The target is a lysozyme from Acinetobacter, or possibly one domain of it. The site is a largely helical surface that mixes hydrophobic and charged side chains, and the binder is a nanobody of 125 residues.

Here is the target: MYLKYMVSDLKKFEAAVNKVTVALNQNQFDALVSLTYNIGTGAFSDSTLLKKLNSGDYKGAAVQFDVWVKAGGKRMQGLVNRRALERKLFEKAV

And here is the starting nanobody: QVQLVESGGGLVQAGGSLRLSCAASGRTLSIQGTGWFRQAPGKEREFVAAINRSGGSTYYADSVKGRFTISRDNAKNTVYLQMNSLKPEDTAVYYCAASIFDSDLYGELWFYLYWGQGTQVTVSS

Structure prediction before any mutation:
Amino acid sequence: MYLKYMVSDLKKFEAAVNKVTVALNQNQFDALVSLTYNIGTGAFSDSTLLKKLNSGDYKGAAVQFDVWVKAGGKRMQGLVNRRALERKLFEKAV
Amino acid sequence: QVQLVESGGGLVQAGGSLRLSCAASGRTLSIQGTGWFRQAPGKEREFVAAINRSGGSTYYADSVKGRFTISRDNAKNTVYLQMNSLKPEDTAVYYCAASIFDSDLYGELWFYLYWGQGTQVTVSS
């Protein structure tokens, strides 16, 4: 059941990332989908990351991955590690 | 997007063998590693095996070491899980999953972005 959820929900998160108004390479797209899946489409849509990205500030957007590191108000090392991998992918040349 | 389709599941007697396949399609160049997980009724999904993109690194859960072998055929965009000496406790739905990250966190569920629908493996005594 929840595996069908994961397959279906990826389309939802891909759709959210497809609304970005600037060009994305394959690495940037995948990194944003991974982030959006974890933080949710609402949080992504309201994020400073998206605002910077849509203004053409790719470097500023990359930094914004690092802000999404809390669960239940606590900084979680697992989220820090995940954000670092996502940011590294976002910054990776194609 | 990446799509993963598992095949090769079925009913087999204890001591028998099955080979599972995970065929990838779509933007397969983004895949950096592929893993197999399984979930038995009433249990949490657990790591079984993983292989990196080049095939140079493989990883196995202790419960399957020596019995299962993961391999890949990059020309076919397919990863295989050869399951030998099957036991009733191997009964589960088996899922393949693909990661976009070049890292060694193969046992972590969040490490994998793309997941297949699963294939049932049933090992009778």
């Amino acid at each position: 059941m929840y595996l069908k959820y994961m397959v279906s929900d990826l389309k939802k998160f891909e759709a959210a990332v497809n609304k970005v108004t600037v060009a994305l390479n394959q690495n940037q797209f995948d990194a944003l989908v991974s982030l959006t899946y974890n933080i949710g489409t609402g949080a992504f849509s309201d994020s400073t990351l998206l605002k910077k990205l849509n203004s053409g500030d790719y470097k500023g957007a990359a930094v914004q991955f690092d802000v999404w590191v809390k669960a239940g108000g606590k900084r979680m090392q697992g989220l820090v590690n995940r954000r670092a991998l996502e940011r590294k992918l976002f910054e990776k040349a194609v | 997007q990446v799509q993963l389709v598992e095949s090769g599941g079925g009913l087999v007697q204890a001591g028998g063998s099955l080979r599972l396949s995970c065929a990838a399609s779509g933007r397969t160049l983004s895949i950096q590693g592929t893993g197999w997980f399984r979930q038995a009724p009433g249990k949490e999904r657990e790591f079984v095996a993983a292989i990196n993109r080049s095939g140079g690194s493989t990883y196995y859960a202790d419960s399957v070491k020596g019995r299962f072998t993961i391999s890949r055929d990059n020309a076919k965009n397919t990863v295989y899980l050869q399951m030998n000496s099957l036991k009733p406790e191997d009964t589960a739905v088996y899922y393949c999953a693909a990661s976009i990250f070049d890292s060694d966190l193969y046992g972590e569920l969040w490490f994998y972005l793309y997941w297949g629908q699963g294939t049932q493996v049933t090992v009778s005594s």

Numbering runs sequentially along each chain, with no antibody scheme. At the outset, the nanobody's CDR1 loop meets the target's Gln26 and Asp30, its framework touches Met6, and its CDR3 loop covers Leu10, Asp30, Val33, Arg82, Leu85, Glu86 and Leu89.

Every structure and outcome here is a computer prediction, and none is a measurement. Each trial makes replacements in the nanobody and is compared with the parent, the best design up to that point.

## Trial 1: S103R and L113A

We begin in CDR3, where Ser103 rests on the target's Leu85, and Leu113 on its Leu10 and Val33. With S103R and L113A, predicted affinity is lower. The variant has no reliable pose, so its contacts are unknown. Alanine may give up hydrophobic packing, and arginine is a long, charged neighbor for a leucine.

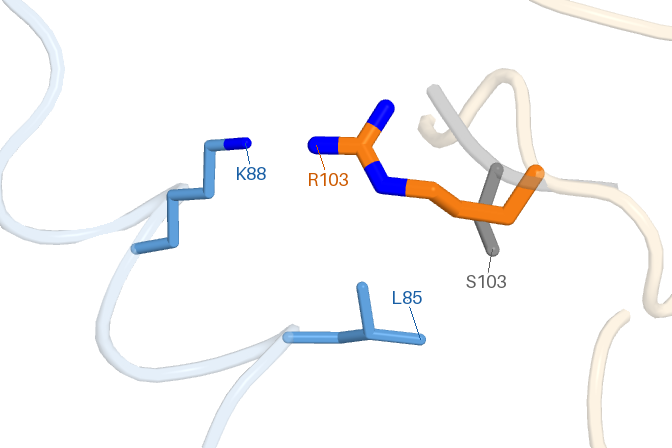
S103R on the parent's pose near the target's Leu85 and Lys88, with the old side chain gray, the new one orange and target residues blue. In every panel, a dashed line is a polar contact in that particular model; the text counts only contacts that most of the models share.

## Trial 2: R27K and F101Q

The binder's Arg27, in CDR1, lies against the target's Gln26, while Phe101 in CDR3 covers Leu85 and Glu86. The pair is predicted to diminish binding, and the placement becomes uncertain. Lysine preserves the charge, but polar glutamine is probably a poor substitute for a ring over leucine.

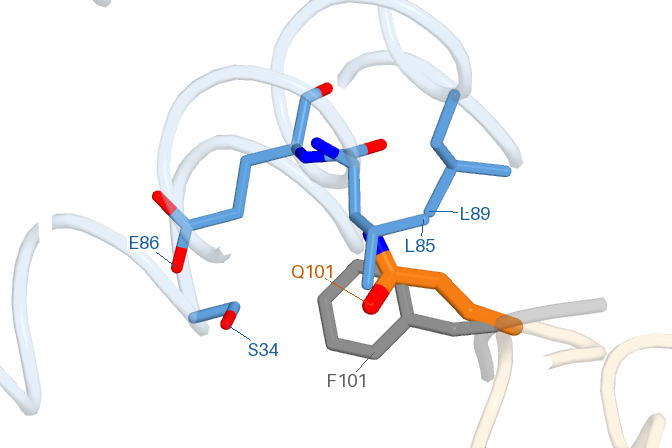
F101Q laid onto the parent's pose, with the target's Ser34, Leu85, Glu86 and Leu89.

## Trial 3: F101L and Y114H

Now Phe101 becomes leucine, and CDR3's Tyr114, which touches the target's Leu10, becomes histidine. This variant scores below the parent and yields no dependable pose. Leucine is hydrophobic too, so ring shape may matter at 101, although the histidine could be responsible instead.

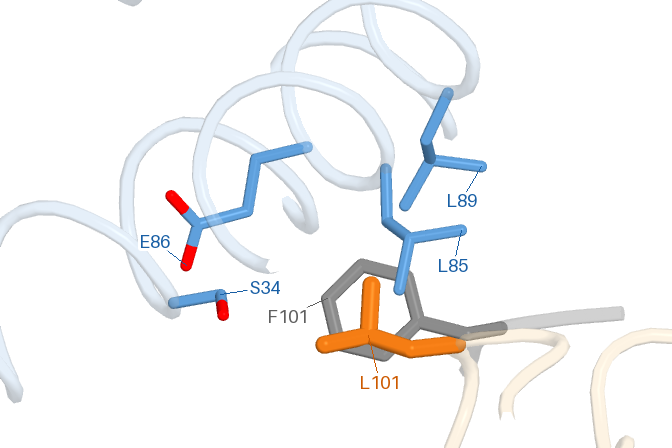
F101L beside the target's Ser34, Leu85, Glu86 and Leu89.

## Trial 4: R27K and S103L

These replacements alter the binder's contacts with Gln26 and Leu85, respectively. Predicted binding is weaker, with no trustworthy structure to inspect. Leucine ought to suit a leucine neighbor, so perhaps position 103 lacks room, or perhaps lysine cannot stand in for Arg27.

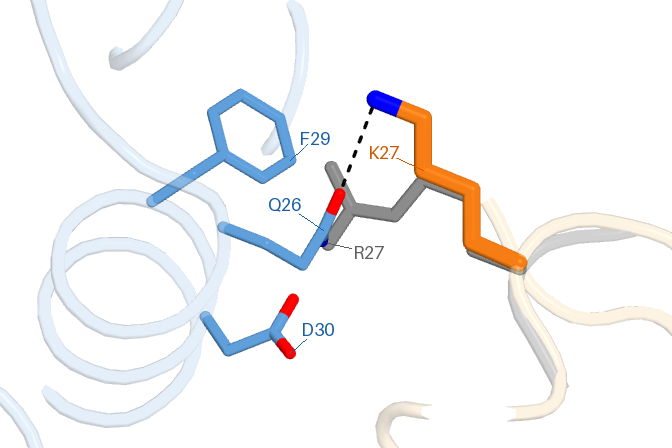
R27K with the target's Gln26, Phe29 and Asp30.

## Trial 5: I100M and F101R

In CDR3, Ile100 sits on the target's Asp30 and Leu89, next to Phe101 on Leu85 and Glu86. Replacing both is predicted to be deleterious, and the pose is unresolved. Arginine could in principle pair with Glu86, but losing the ring, or adding a flexible methionine, may cost more.

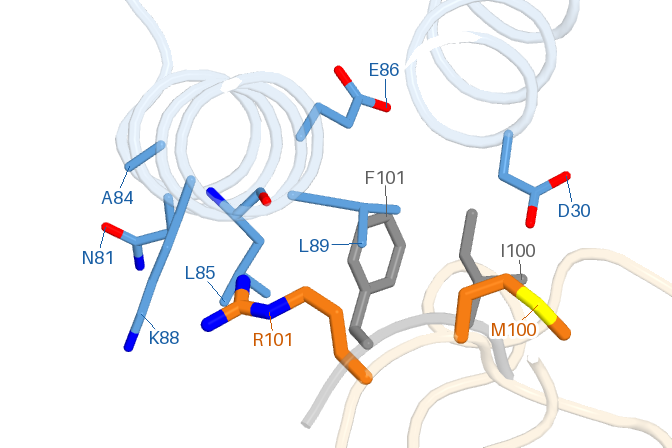
I100M and F101R laid onto the parent's pose, near the target's Asp30, Leu85, Glu86, Lys88 and Leu89.

## Trial 6: L29M and Y114I

The binder's Leu29, in CDR1, has no lasting target contact, and Tyr114 leans on Leu10. The combination is predicted to be neutral, so the parent stays.

Met29 makes no lasting contact either, and Ile114 only grazes Leu10. The pose shifts, bringing the binder's Trp110 onto Asn81, Phe111 onto Leu85 and Leu113 onto Tyr37. These gains may offset the looser packing at 114.

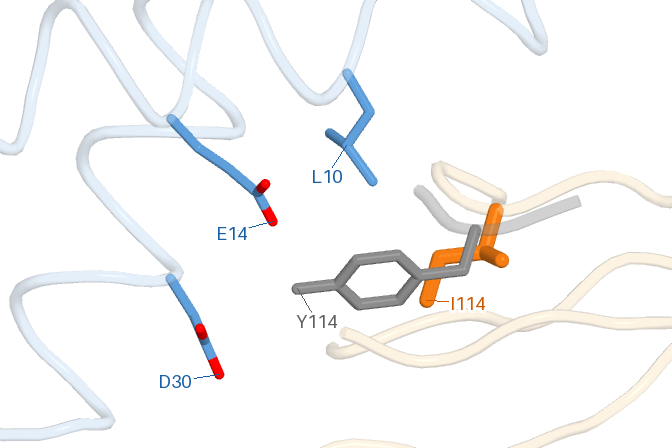
Y114I with the target's Leu10, Glu14 and Asp30.

## Trial 7: F101W and S103F

Both of these CDR3 positions touch the target's Leu85, and Phe101 also meets Glu86. Predicted affinity is lower, and no convincing pose emerges. Enlarging both side chains so close together plausibly crowds the target's helix.

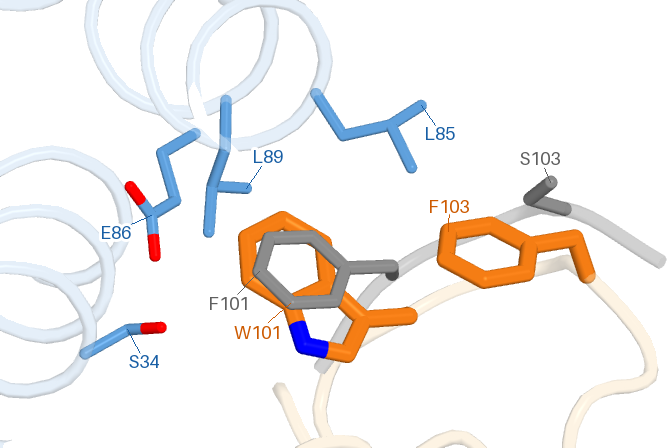
F101W and S103F with the target's Ser34, Leu85, Glu86 and Leu89.

## Trial 8: S103G and L105F

Ser103 rests on the target's Leu85, which Leu105, further along CDR3, only brushes. Together, S103G and L105F are predicted to boost binding, and this becomes the parent.

Gly103 hardly meets Leu85, but Phe105 lies against both Leu85 and Asn81. As the pose shifts, the binder's Asp102 forms a salt bridge with Lys88, Trp110 reaches Asn81, and Phe111 reaches Leu85. Glycine may let the loop settle while the rings cover the leucine, which would fit the losses with larger residues at 103. Neither replacement is tested alone.

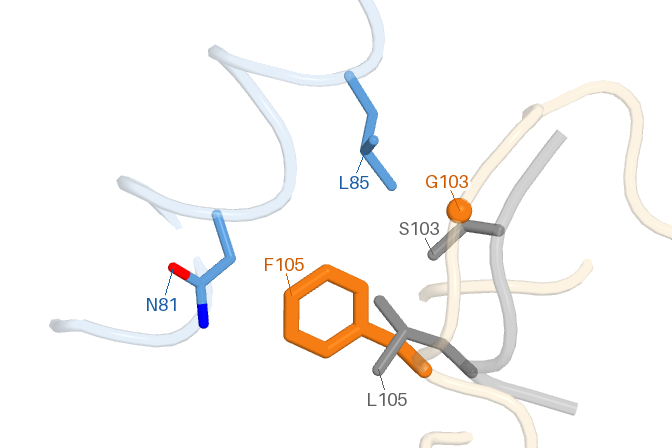
S103G and L105F with the target's Asn81 and Leu85.

## Trial 9: R27G and Y112L

In this parent, Arg27 touches the target's Gln26 and forms a salt bridge with Asp30, while CDR3's Tyr112 skims Met6. The variant scores far below the parent and cannot be placed reliably. Glycine has no side chain for either of arginine's contacts, and Tyr112 might also help shape the loop.

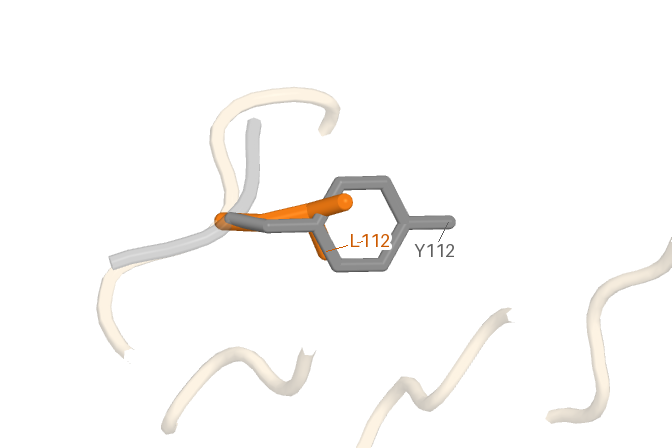
Y112L laid onto the parent's pose, with no target residue close enough to draw.

## Trial 10: F105N and F111W

The binder's Phe105 covers Asn81 and Leu85, and Phe111 also meets Leu85. With these replacements, predicted binding is much weaker and the pose is uncertain. Asparagine likely strips hydrophobic cover from the leucine, while tryptophan may be too large at 111.

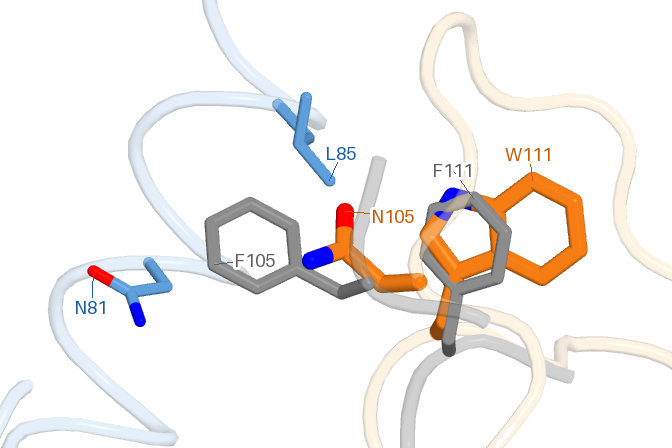
F105N and F111W with the target's Asn81 and Leu85.

## Trial 11: R27S and W110E

Arg27 engages the target's Gln26 and Asp30, and CDR3's Trp110 spreads across Asn81, Arg82 and Leu85. The pair is predicted to be strongly deleterious, leaving no credible pose. Glutamate might attract Arg82, but it cannot supply tryptophan's broad surface, and serine gives up the charge facing Asp30.

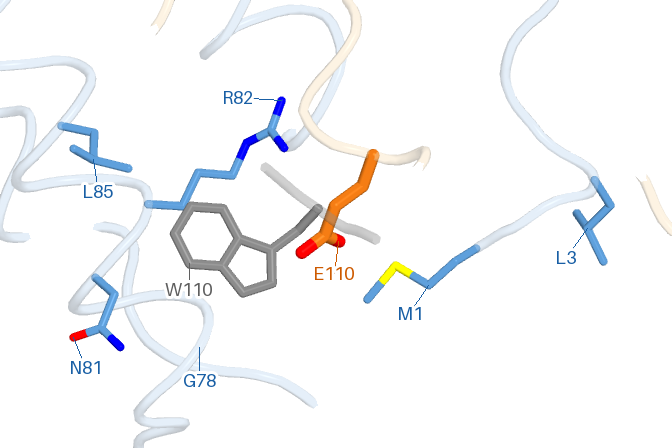
W110E with target residues including Asn81, Arg82 and Leu85.

## Trial 12: L109I and Y112R

In CDR3, Leu109 has no persistent target contact, and Tyr112 only grazes Met6. Predicted affinity is far lower, with no settled pose. The parent's contacts do not explain this, though these residues may support the loop's own fold.

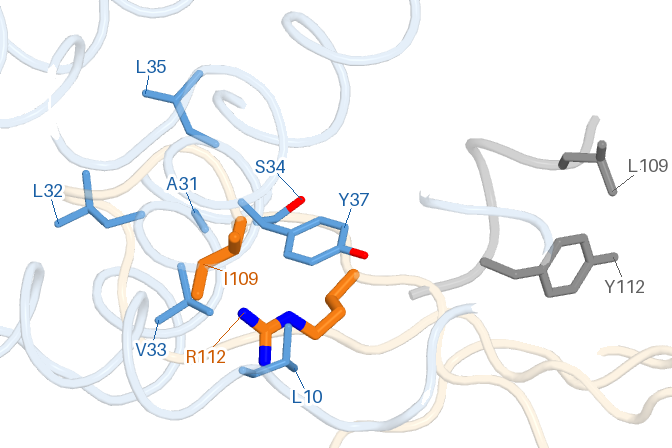
L109I and Y112R laid onto the parent's pose, near the target's Leu10, Val33, Ser34 and Tyr37.

## Trial 13: G33A and F111Y

The binder's Gly33, in CDR1, makes no regular contact, while Phe111 sits on the target's Leu85. This variant scores above the parent and takes its place.

Ala33 stays out of the interface, and Tyr111 keeps a ring on Leu85. The pose moves, and the binder's Asp102 switches its salt bridge from Lys88 to Lys92. The contacts offer no clear explanation, although alanine could stiffen CDR1.

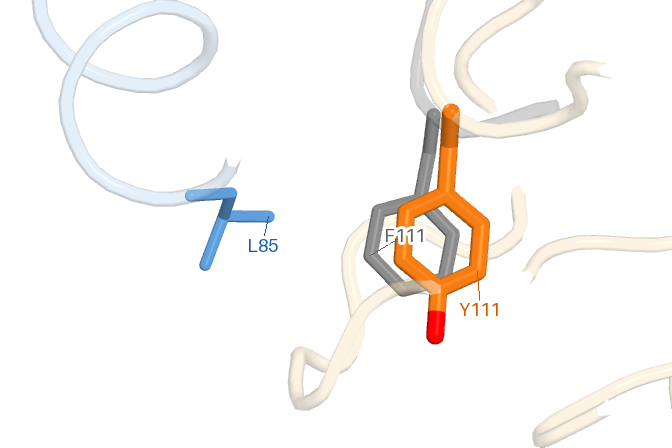
F111Y against the target's Leu85.

## Trial 14: R27K and F105I

Here Arg27 lies against the target's Gln26, and Phe105 against Asn81 and Leu85. The replacements are predicted to diminish binding sharply.

Lys27 keeps the Gln26 contact and adds a hydrogen bond to it, but Ile105 scarcely reaches Leu85. The binder's Trp110 loses Asn81, Tyr111 loses Leu85, and Leu113 leaves Leu10 for Asp30. New contacts from framework Arg45 to Leu3, and a hydrogen bond from Tyr114 to Asp30, do not compensate. The likeliest cause is a loosening of the aromatic cluster around Leu85, though the lysine may contribute.

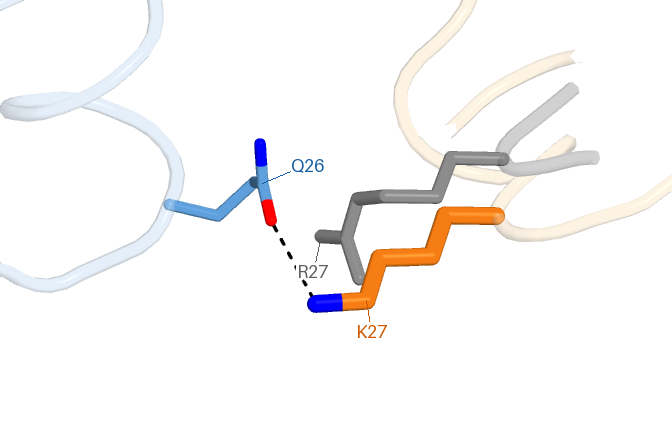
R27K beside the target's Gln26.

## Trial 15: I100P and Y114K

The binder's Ile100 contacts Asp30 and Leu89, and Tyr114 contacts Leu10. With I100P and Y114K, predicted binding is stronger, and we have a new parent.

Pro100 keeps both contacts, while Lys114 forms a salt bridge with the target's Glu14. In the shifted pose, the binder's Arg45 meets Leu3, Phe101 adds Ser34, and Leu113 moves from Leu10 to Asp30. Asp102 loses its bridge to Lys92, and Trp110 lets go of Asn81. Proline may fix the loop's shape, and lysine brings a full positive charge that histidine and isoleucine generally lack. We cannot separate the two effects.

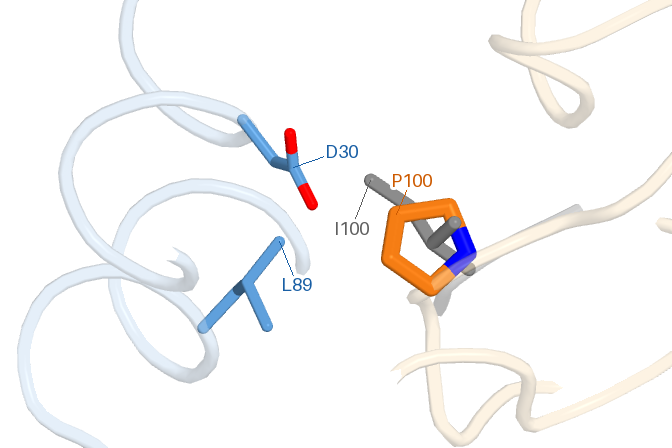
I100P with the target's Asp30 and Leu89.

## Trial 16: L109E and Y111F

In this parent, Leu109 brushes the target's Met6, and Tyr111 rests on Leu85. Predicted affinity is lower after these replacements, so the parent stays.

Glu109 has no stable contact, Phe111 still covers Leu85, and the binder's Arg45 loses Leu3. Glutamate may be unwelcome near these hydrophobic residues, or tyrosine's hydroxyl may matter in a way the contacts do not show.

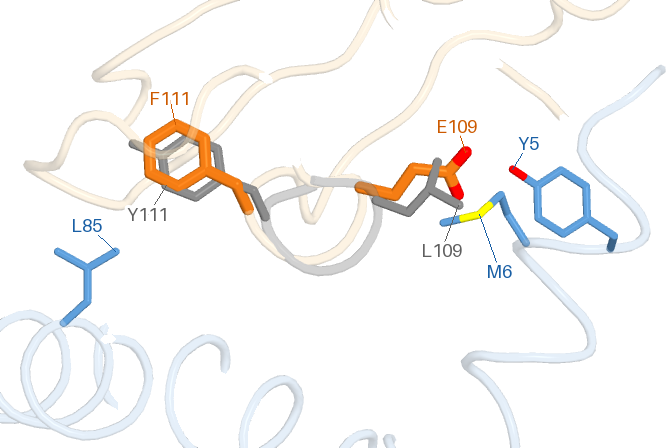
L109E and Y111F with the target's Tyr5, Met6 and Leu85.

## What this target wants

The best design comes from trial 15 and carries G33A, I100P, S103G, L105F, F111Y and Y114K. It scores far above the starting nanobody, and its interface is predicted with confidence.

Its sequence is: QVQLVESGGGLVQAGGSLRLSCAASGRTLSIQATGWFRQAPGKEREFVAAINRSGGSTYYADSVKGRFTISRDNAKNTVYLQMNSLKPEDTAVYYCAASPFDGDFYGELWYYLKWGQGTQVTVSS

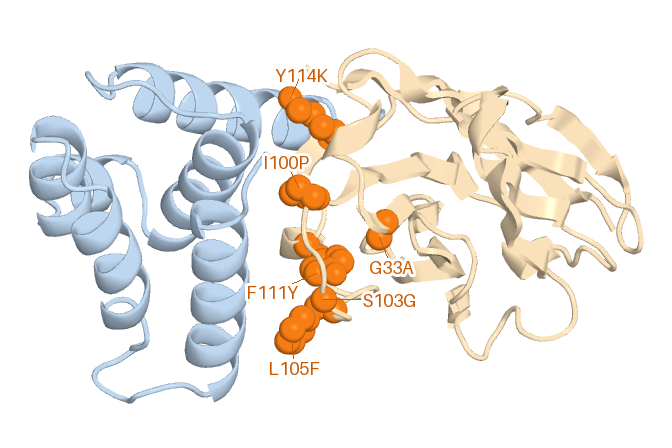
The final complex, with the target pale blue, the binder pale orange and side chains that differ from the start as orange spheres.

Above all, the predictions favor aromatic rings around the target's Leu85, supplied by the binder's Phe101, Phe105, Trp110 and Tyr111. Phe101 also reaches Ser34, Glu86 and Leu89, and Trp110 lies along Arg82. Nearby, they favor glycine at 103 and a compact proline at 100, against Asp30 and Leu89.

Around that core, they favor a positive side chain at 114 for the target's Glu14, and arginine at 27, which hydrogen bonds to Gln26. The binder's Leu113 packs against Asp30 and Ser34, while framework Arg45 and Trp115 cover Leu3 and Met6.

Since every replacement comes with a partner, the cautions apply to combinations. The predictions disfavor designs that put bulk at 103, remove the ring at 101, 105 or 110, or enlarge 101 or 111 to tryptophan. They also disfavor every variant that replaces Arg27, Leu109 or Tyr112, even though the last two make little contact with the target.